# Nanobody design against a bacterial DUF4440 domain-containing protein

Target, the DUF4440 domain-containing protein: MKGNPAPAGDLYSKGDDVTLGNPFGPFAHGWKQVVETMEKAASYYRDGDAAGFENIAKRVTPELAYLVEVERLRSKVGGRSDVTPLALRVTTVFRPEDGLWKIVHRHADPITTTQPADSVLRR

Starting nanobody, numbered sequentially rather than by an antibody scheme: EVQLVESGGGLVQPGRSLTLSCAASGFTLSYFLGGWYRQAPGKQRELVAAIFDDDAFYADSVKGRFTISRDNAKNSIYLQMNSLRPEDTALYYCAAIDFSQQRQYWGQGTQVTVSS

Predicted complex (target, then binder):
Amino acid sequence: MKGNPAPAGDLYSKGDDVTLGNPFGPFAHGWKQVVETMEKAASYYRDGDAAGFENIAKRVTPELAYLVEVERLRSKVGGRSDVTPLALRVTTVFRPEDGLWKIVHRHADPITTTQPADSVLRR
Amino acid sequence: EVQLVESGGGLVQPGRSLTLSCAASGFTLSYFLGGWYRQAPGKQRELVAAIFDDDAFYADSVKGRFTISRDNAKNSIYLQMNSLRPEDTALYYCAAIDFSQQRQYWGQGTQVTVSS
Repeated sequence: MKGNPAPAGDLYSKGDDVTLGNPFGPFAHGWKQVVETMEKAASYYRDGDAAGFENIAKRVTPELAYLVEVERLRSKVGGRSDVTPLALRVTTVFRPEDGLWKIVHRHADPITTTQPADSVLRR
Repeated sequence: EVQLVESGGGLVQPGRSLTLSCAASGFTLSYFLGGWYRQAPGKQRELVAAIFDDDAFYADSVKGRFTISRDNAKNSIYLQMNSLRPEDTALYYCAAIDFSQQRQYWGQGTQVTVSS
């Protein structure tokens, strides 16, 4: 079989314990919320190109794998007309299900530079 | 074009050995999780062995009998299968998992049959 990339949704666990925390809102929990969150997030990005990945940490065991990385891309975001670079801290956790590795958790946020301490007080 | 091509399967008697090979083209295999999976009739596909960076991992059922290795110059991974048992009979797949881009590449599989 020739290797074609699967769509991103096919790589996620469809179980009740799958979670996604993207930069635009609270965690999604369970496959239904995760797919809704991915669809909404996709609507925020236009004309995006991947610009690279920086691996910070990775670990693979027979039962679980995780990656911690900085994901860099260029995209129009939030209905803006300009393409800008952006970077996200990303943690992704994978579990084998039926012999295939599935994402059970992904967390991405834009906090890639040192922030003042009071930034945690945003309301 | 991305391809994974397995070879080395066959019919062997219990207690014997086989070496499976998987050659990758169109990408650099060492950047990904390289692995061997197997599926017996009526069963789910299961991980047999995987290699990521310098770490190798094995299913409990094959520990001590199977060894995975990688040759970066040949862009290949191998599975040395010793002390084969009838329960090792399965279709063996080579896989490369790009966790960062969330893509999984699979070969077509090579049959291993362990029978008297």

Every structure and every effect on binding here is a computed judgment of a modelled interface, not a measurement.

## CDR3 and the CDR2 aromatics

Binding-wise, the R103L/Q104T candidate is predicted to be impaired relative to the starting design, which remains the reference (the best design so far). In the binder's CDR3, R103 rests on target P5, and Q104 hydrogen-bonds to the backbone of target W101. Threonine may be too short to keep that bond, but the candidate has no reliable pose in which to check.

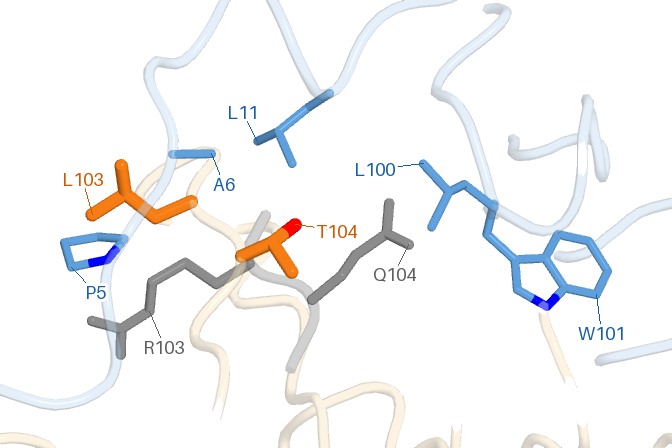
R103L and Q104T near target P5, L100 and W101, with old side chains gray, new ones orange and target residues blue. Each close-up shows one of several predicted models, with close polar atoms joined by dashes; a bond that most other predictions lack is treated as absent in the text.

With F52I, F99I and Q101G, predicted binding deteriorates versus the reference. Binder F52 in CDR2 lies against target K58 and V60. In CDR3, F99 sits among target A65, L67, F94 and W101, and Q101 meets target F53. The candidate cannot be placed with confidence, perhaps because losing both rings and a glutamine side chain leaves too much surface uncovered.

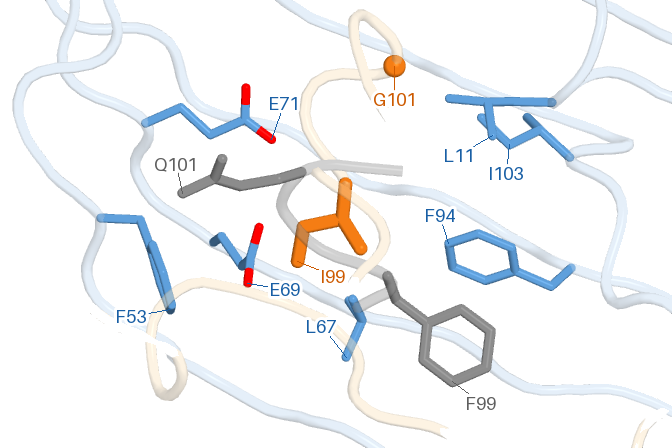
F99I and Q101G beside target F53, L67 and F94.

The substitution set F57A, S100H and Q104D is predicted to match the reference and is not kept. Alanine at CDR2 position 57 still touches target V60, T61 and P62, suggesting that the ring is dispensable. Binder H100 keeps serine's hydrogen bond to target E69 and its contact with F53, and adds packing against E69. Meanwhile, binder D104 loses the bond to target W101, and binder Q101 leaves target F53, so gains and losses may cancel.

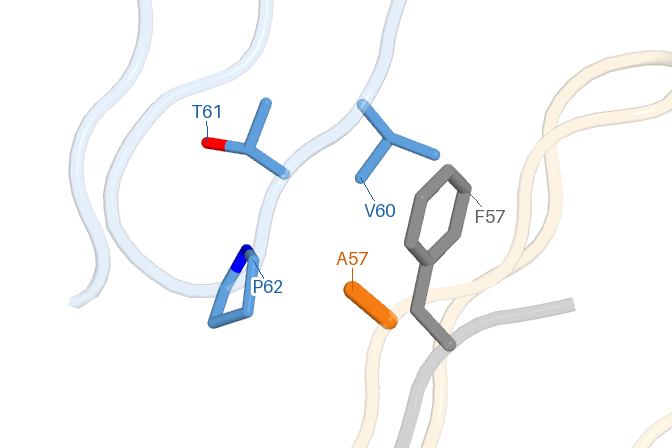
F57A against target V60, T61 and P62.

The F52S/D53S/F99Y candidate is expected to bind less well, and its pose is uncertain. Binder D53 only grazes target K58 in the reference, so the other substitutions seem likelier causes. Serine removes the ring lying on target K58 and V60, while tyrosine brings a hydroxyl to the nonpolar patch around target F94.

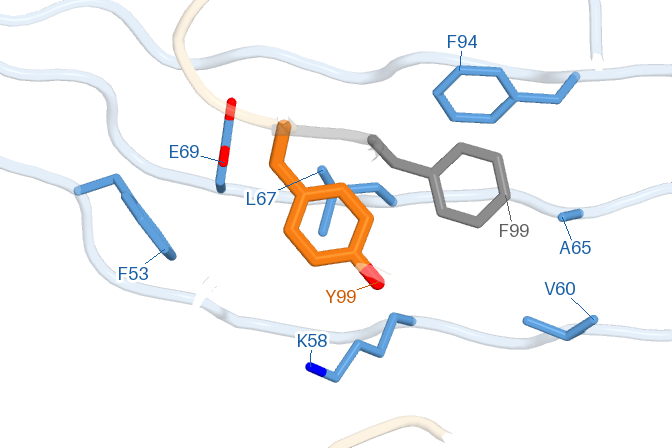
F99Y among target A65, L67 and F94.

For Q101M with R103F, computed binding falls below that of the reference. The original CDR3 residues touch target F53 and P5, respectively. Hydrophobic replacements would seem to suit both partners, yet no dependable pose emerges, and the old contacts do not explain the loss.

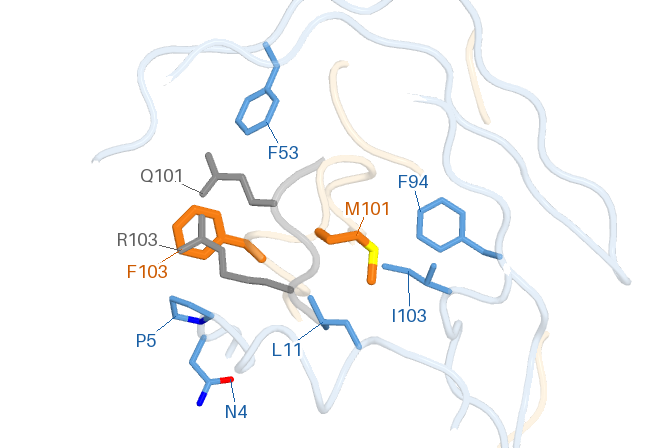
Q101M and R103F near target F53 and P5.

## CDR2 along the target strand, and the CDR3 flank

Together, F57D, Y58V and Q104V are predicted to underperform the reference, leaving the pose unresolved. Aspartate puts a charge where binder F57 covers target V60, T61 and P62, and valine at 104 cannot form glutamine's side-chain hydrogen bond to target W101. Either could be costly, whereas binder Y58 only brushes target P62.

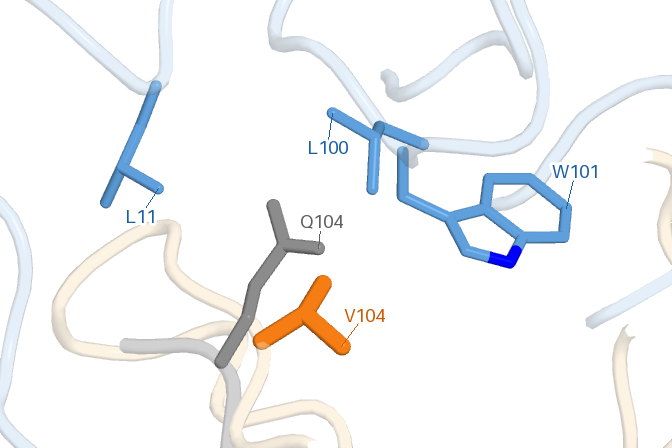
Q104V, overlaid on the earlier design's pose, near target L11, L100 and W101.

In modelled binding, the D55Q/S100R/Q102Y candidate is impaired. In the reference, binder D55 forms a salt bridge with target R59, binder S100 bonds to target E69, and binder Q102 contacts target L11 and I103. Losing the charge pair or crowding CDR3 with larger residues could be responsible, though the new contacts cannot be read reliably.

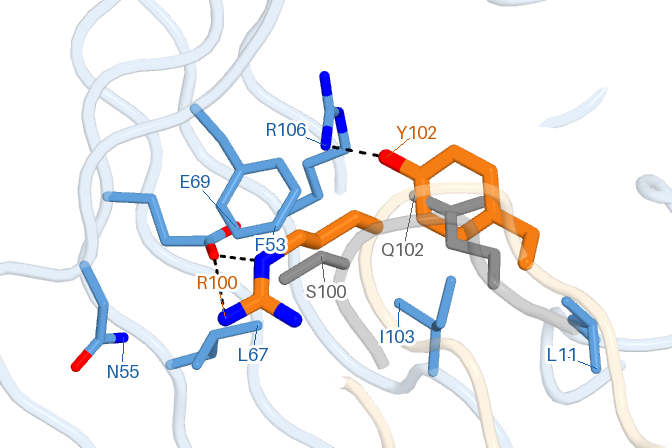
S100R and Q102Y near target L11, F53, E69 and I103.

With D55Q and F57K, predicted binding also declines, and no convincing pose results. This pair removes the binder's acidic partner for target R59 and replaces the ring over target V60, T61 and P62 with lysine. A more positive CDR2 plausibly sits poorly beside the target's basic K58 and R59.

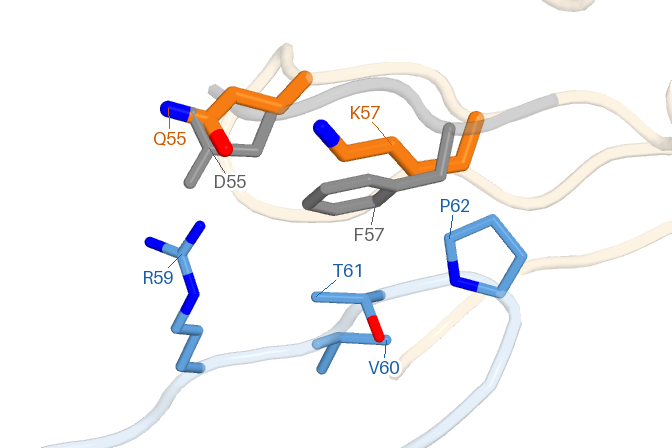
D55Q and F57K along target R59, V60, T61 and P62.

The set R103F, Q104V and Y105A is computed to trail the reference. The original residues contact target P5, the W101 backbone and G3, respectively. The candidate's placement is unclear, but losing the hydrogen bond and the tyrosine ring may loosen this end of CDR3.

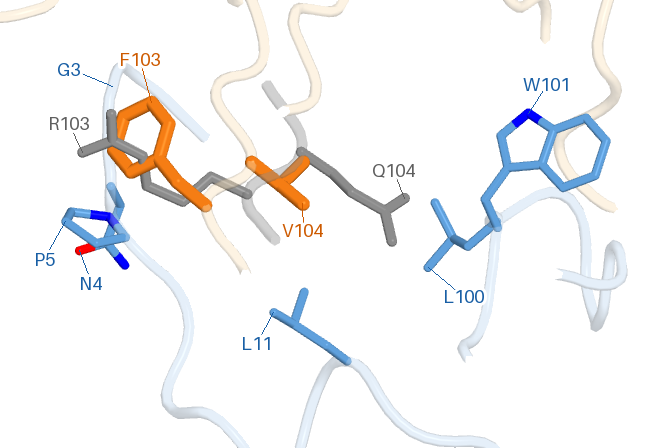
R103F and Q104V near target G3, P5 and W101.

The D53S/F57Y/I97W candidate has weaker predicted binding and no trustworthy pose. Binder I97, at the base of CDR3, already lies against target W101, so tryptophan may not fit. The added hydroxyl near target V60, T61 and P62, or the lost acid near target K58, could also contribute.

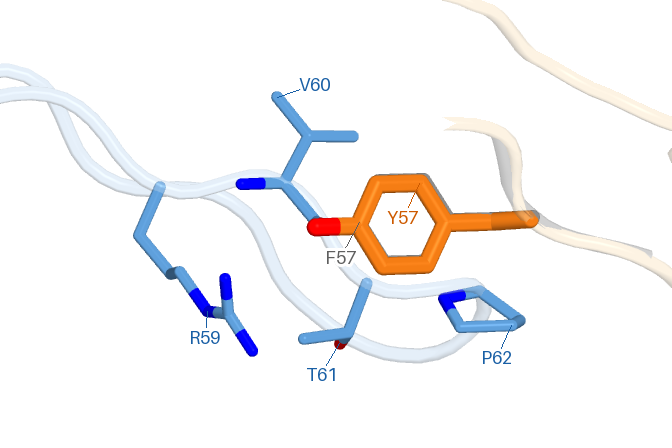
F57Y, overlaid on the earlier design's pose, beside target V60, T61 and P62.

With F52W and F57A, predicted binding improves, and this candidate becomes the reference. Binder W52 keeps target K58 and V60 and also reaches R59 and L67, while binder A57 retains target V60 and T61 but releases P62. Elsewhere, binder Q44 stops packing against target D98, and binder F99 against target L67. The broader indole probably covers the strand better, although its effect is not separated from that of the alanine.

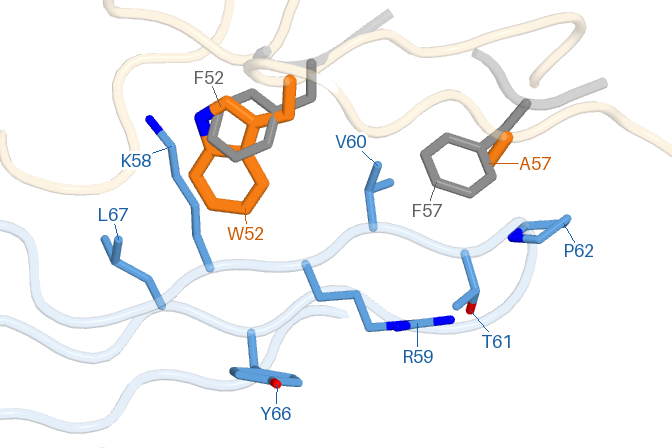
F52W and F57A along target K58 through P62, with L67 nearby.

The substitutions D55S, A56I and S100H are predicted to outperform the reference and are carried forward. In the W52 background, binder D55 only skims target K58 and R59, whereas serine lies against R59 and hydrogen-bonds to the V60 backbone. Binder I56 gains a faint contact with target V60. Binder H100 again adds packing on target E69 as binder Q101 leaves target F53. Since S100H also appears in an earlier neutral set, the new backbone bond is a plausible contributor.

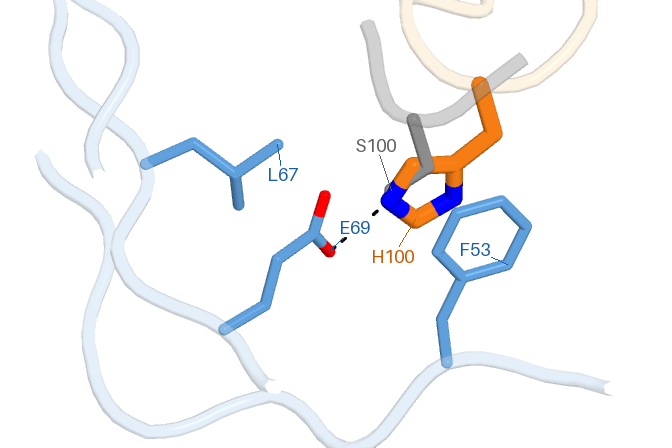
S100H beside target F53, L67 and E69.

## CDR1 and the neighbouring loops

Binding-wise, the L29I/R103I candidate is predicted to be essentially unchanged, so the reference stays. Neither leucine nor isoleucine at CDR1 position 29 makes a lasting target contact, and both residues at binder position 103 merely graze target P5. The result fits their peripheral location.

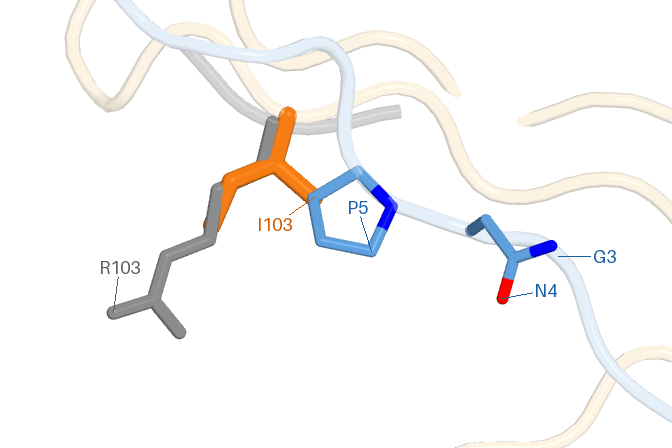
R103I near target G3, N4 and P5.

With A50H, Q102V and R103Y, predicted binding deteriorates sharply, and the pose becomes unreliable. Binder A50 in CDR2 sits directly against target V60, where a larger, polar histidine may clash. Binder Q102 contacts target L11 and binder R103 scarcely reaches target P5, and their replacements may share the blame.

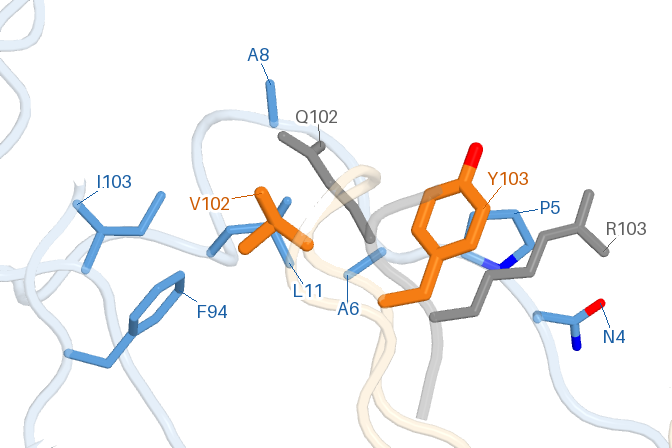
Q102V and R103Y near target P5, L11 and I103.

The pair I97N and Q102G is computed to surpass the reference and replaces it. The binder's packing against target W101 and L11, respectively, fades to light contact, while framework Y37 gains contact with target G99. These contacts do not readily explain the gain, though glycine may let CDR3 bend more comfortably.

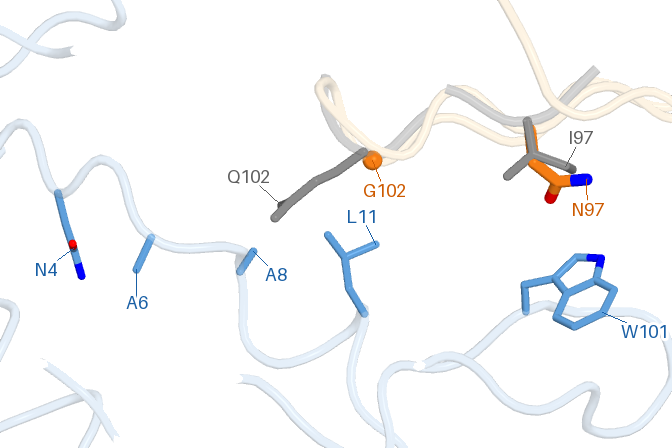
I97N and Q102G near target W101 and L11.

The G34V/Q104D candidate is expected to bind about as well as the reference and is set aside. CDR1 position 34 has no persistent target contact either way. Binder Q104 rests on target L100, which aspartate hardly reaches, so that packing appears to matter little here.

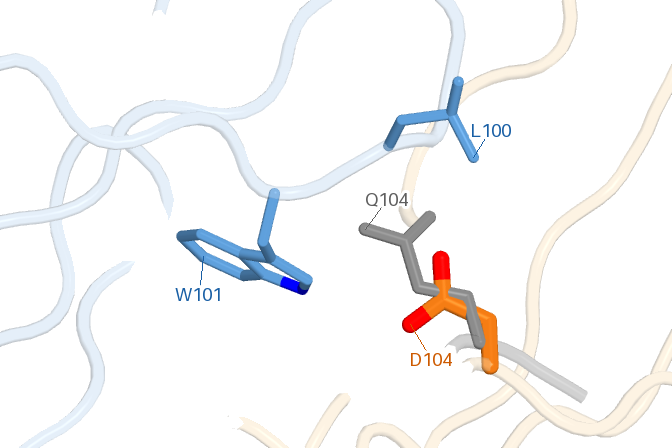
Q104D beside target L100 and W101.

With Y31G, F32L and R103I, modelled binding improves over the reference, and all three are kept. None of the old residues contacts the target consistently, and among the new ones only G31 in CDR1 brushes target K58. Framework W106 also loses its contact with target L100. The contacts leave this gain unexplained, although a change in loop shape is possible.

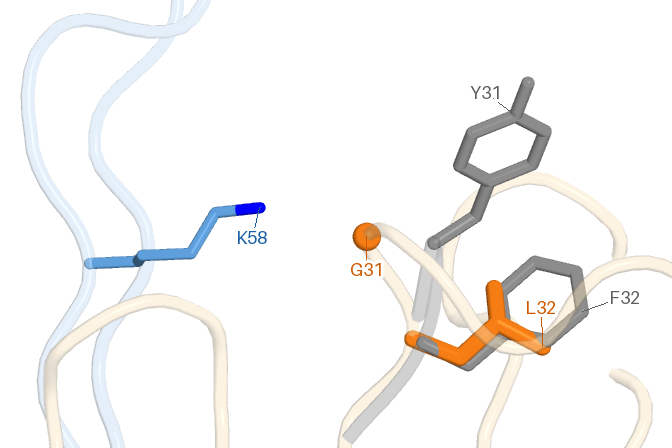
Y31G and F32L near target K58.

The set S55W and F99Y is predicted to underperform the reference and is dropped. Binder W55 lies on target K58 and R59, trading serine's bond to the V60 backbone for one to the K58 backbone. Binder Y99 keeps target F94 and gains L67 but loses W101. Binder A50 also leaves target V60, and binder Q104 loses its bond to the backbone of target G99. The larger side chains may be displacing useful contacts.

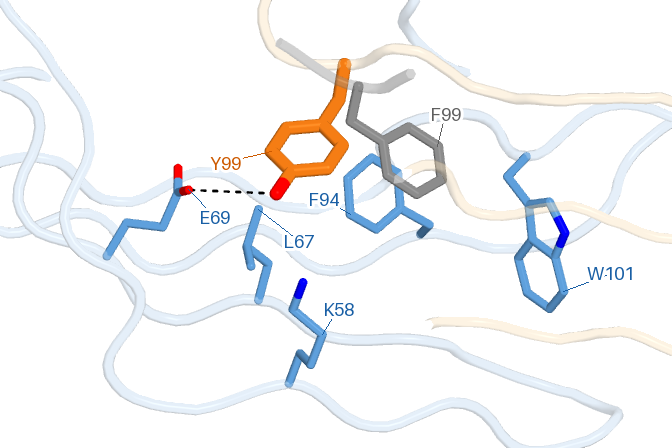
F99Y among target L67, F94 and W101.

## The whole interface

The best design overall carries Y31G, F32L, F52W, D55S, A56I, F57A, I97N, S100H, Q102G and R103I. It is predicted to bind far better than the starting nanobody, with a confidently modelled interface.

Final nanobody: EVQLVESGGGLVQPGRSLTLSCAASGFTLSGLLGGWYRQAPGKQRELVAAIWDDSIAYADSVKGRFTISRDNAKNSIYLQMNSLRPEDTALYYCAANDFHQGIQYWGQGTQVTVSS

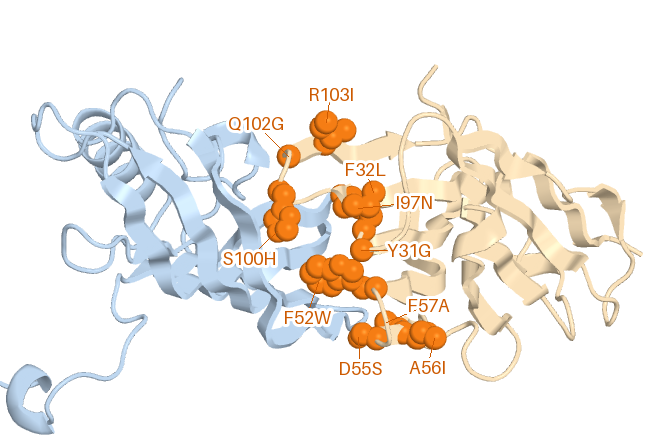
The final complex, with the target pale blue, the binder pale orange and side chains that differ from the start shown as orange spheres.

The predictions favor a CDR2 that covers the target's K58–V60 strand with one broad aromatic surrounded by small residues. Tryptophan at binder position 52 spans that strand and target A65, Y66 and L67, while alanines at 50 and 57 fit against target V60. Binder S55 supplies a short hydrogen-bonding side chain for the V60 backbone, and binder D53 forms a salt bridge with target K58.

In CDR3, they favor phenylalanine at 99 against target F94 and W101, histidine at 100 against target F53 and E69, and asparagine at 97 paired with glycine at 102. Binder Q104 bonds to the backbone of target G99, though aspartate appears tolerated there. Outside these loops, binder L33, L47 and W106 provide nonpolar packing, and binder Y37 hydrogen-bonds to target W101.

The predictions disfavor sets that shrink binder position 52, replace F99, put a charge at 57, or place bulky rings at 50, 55 or 97. Every candidate combines substitutions, so these single-position preferences remain inferences.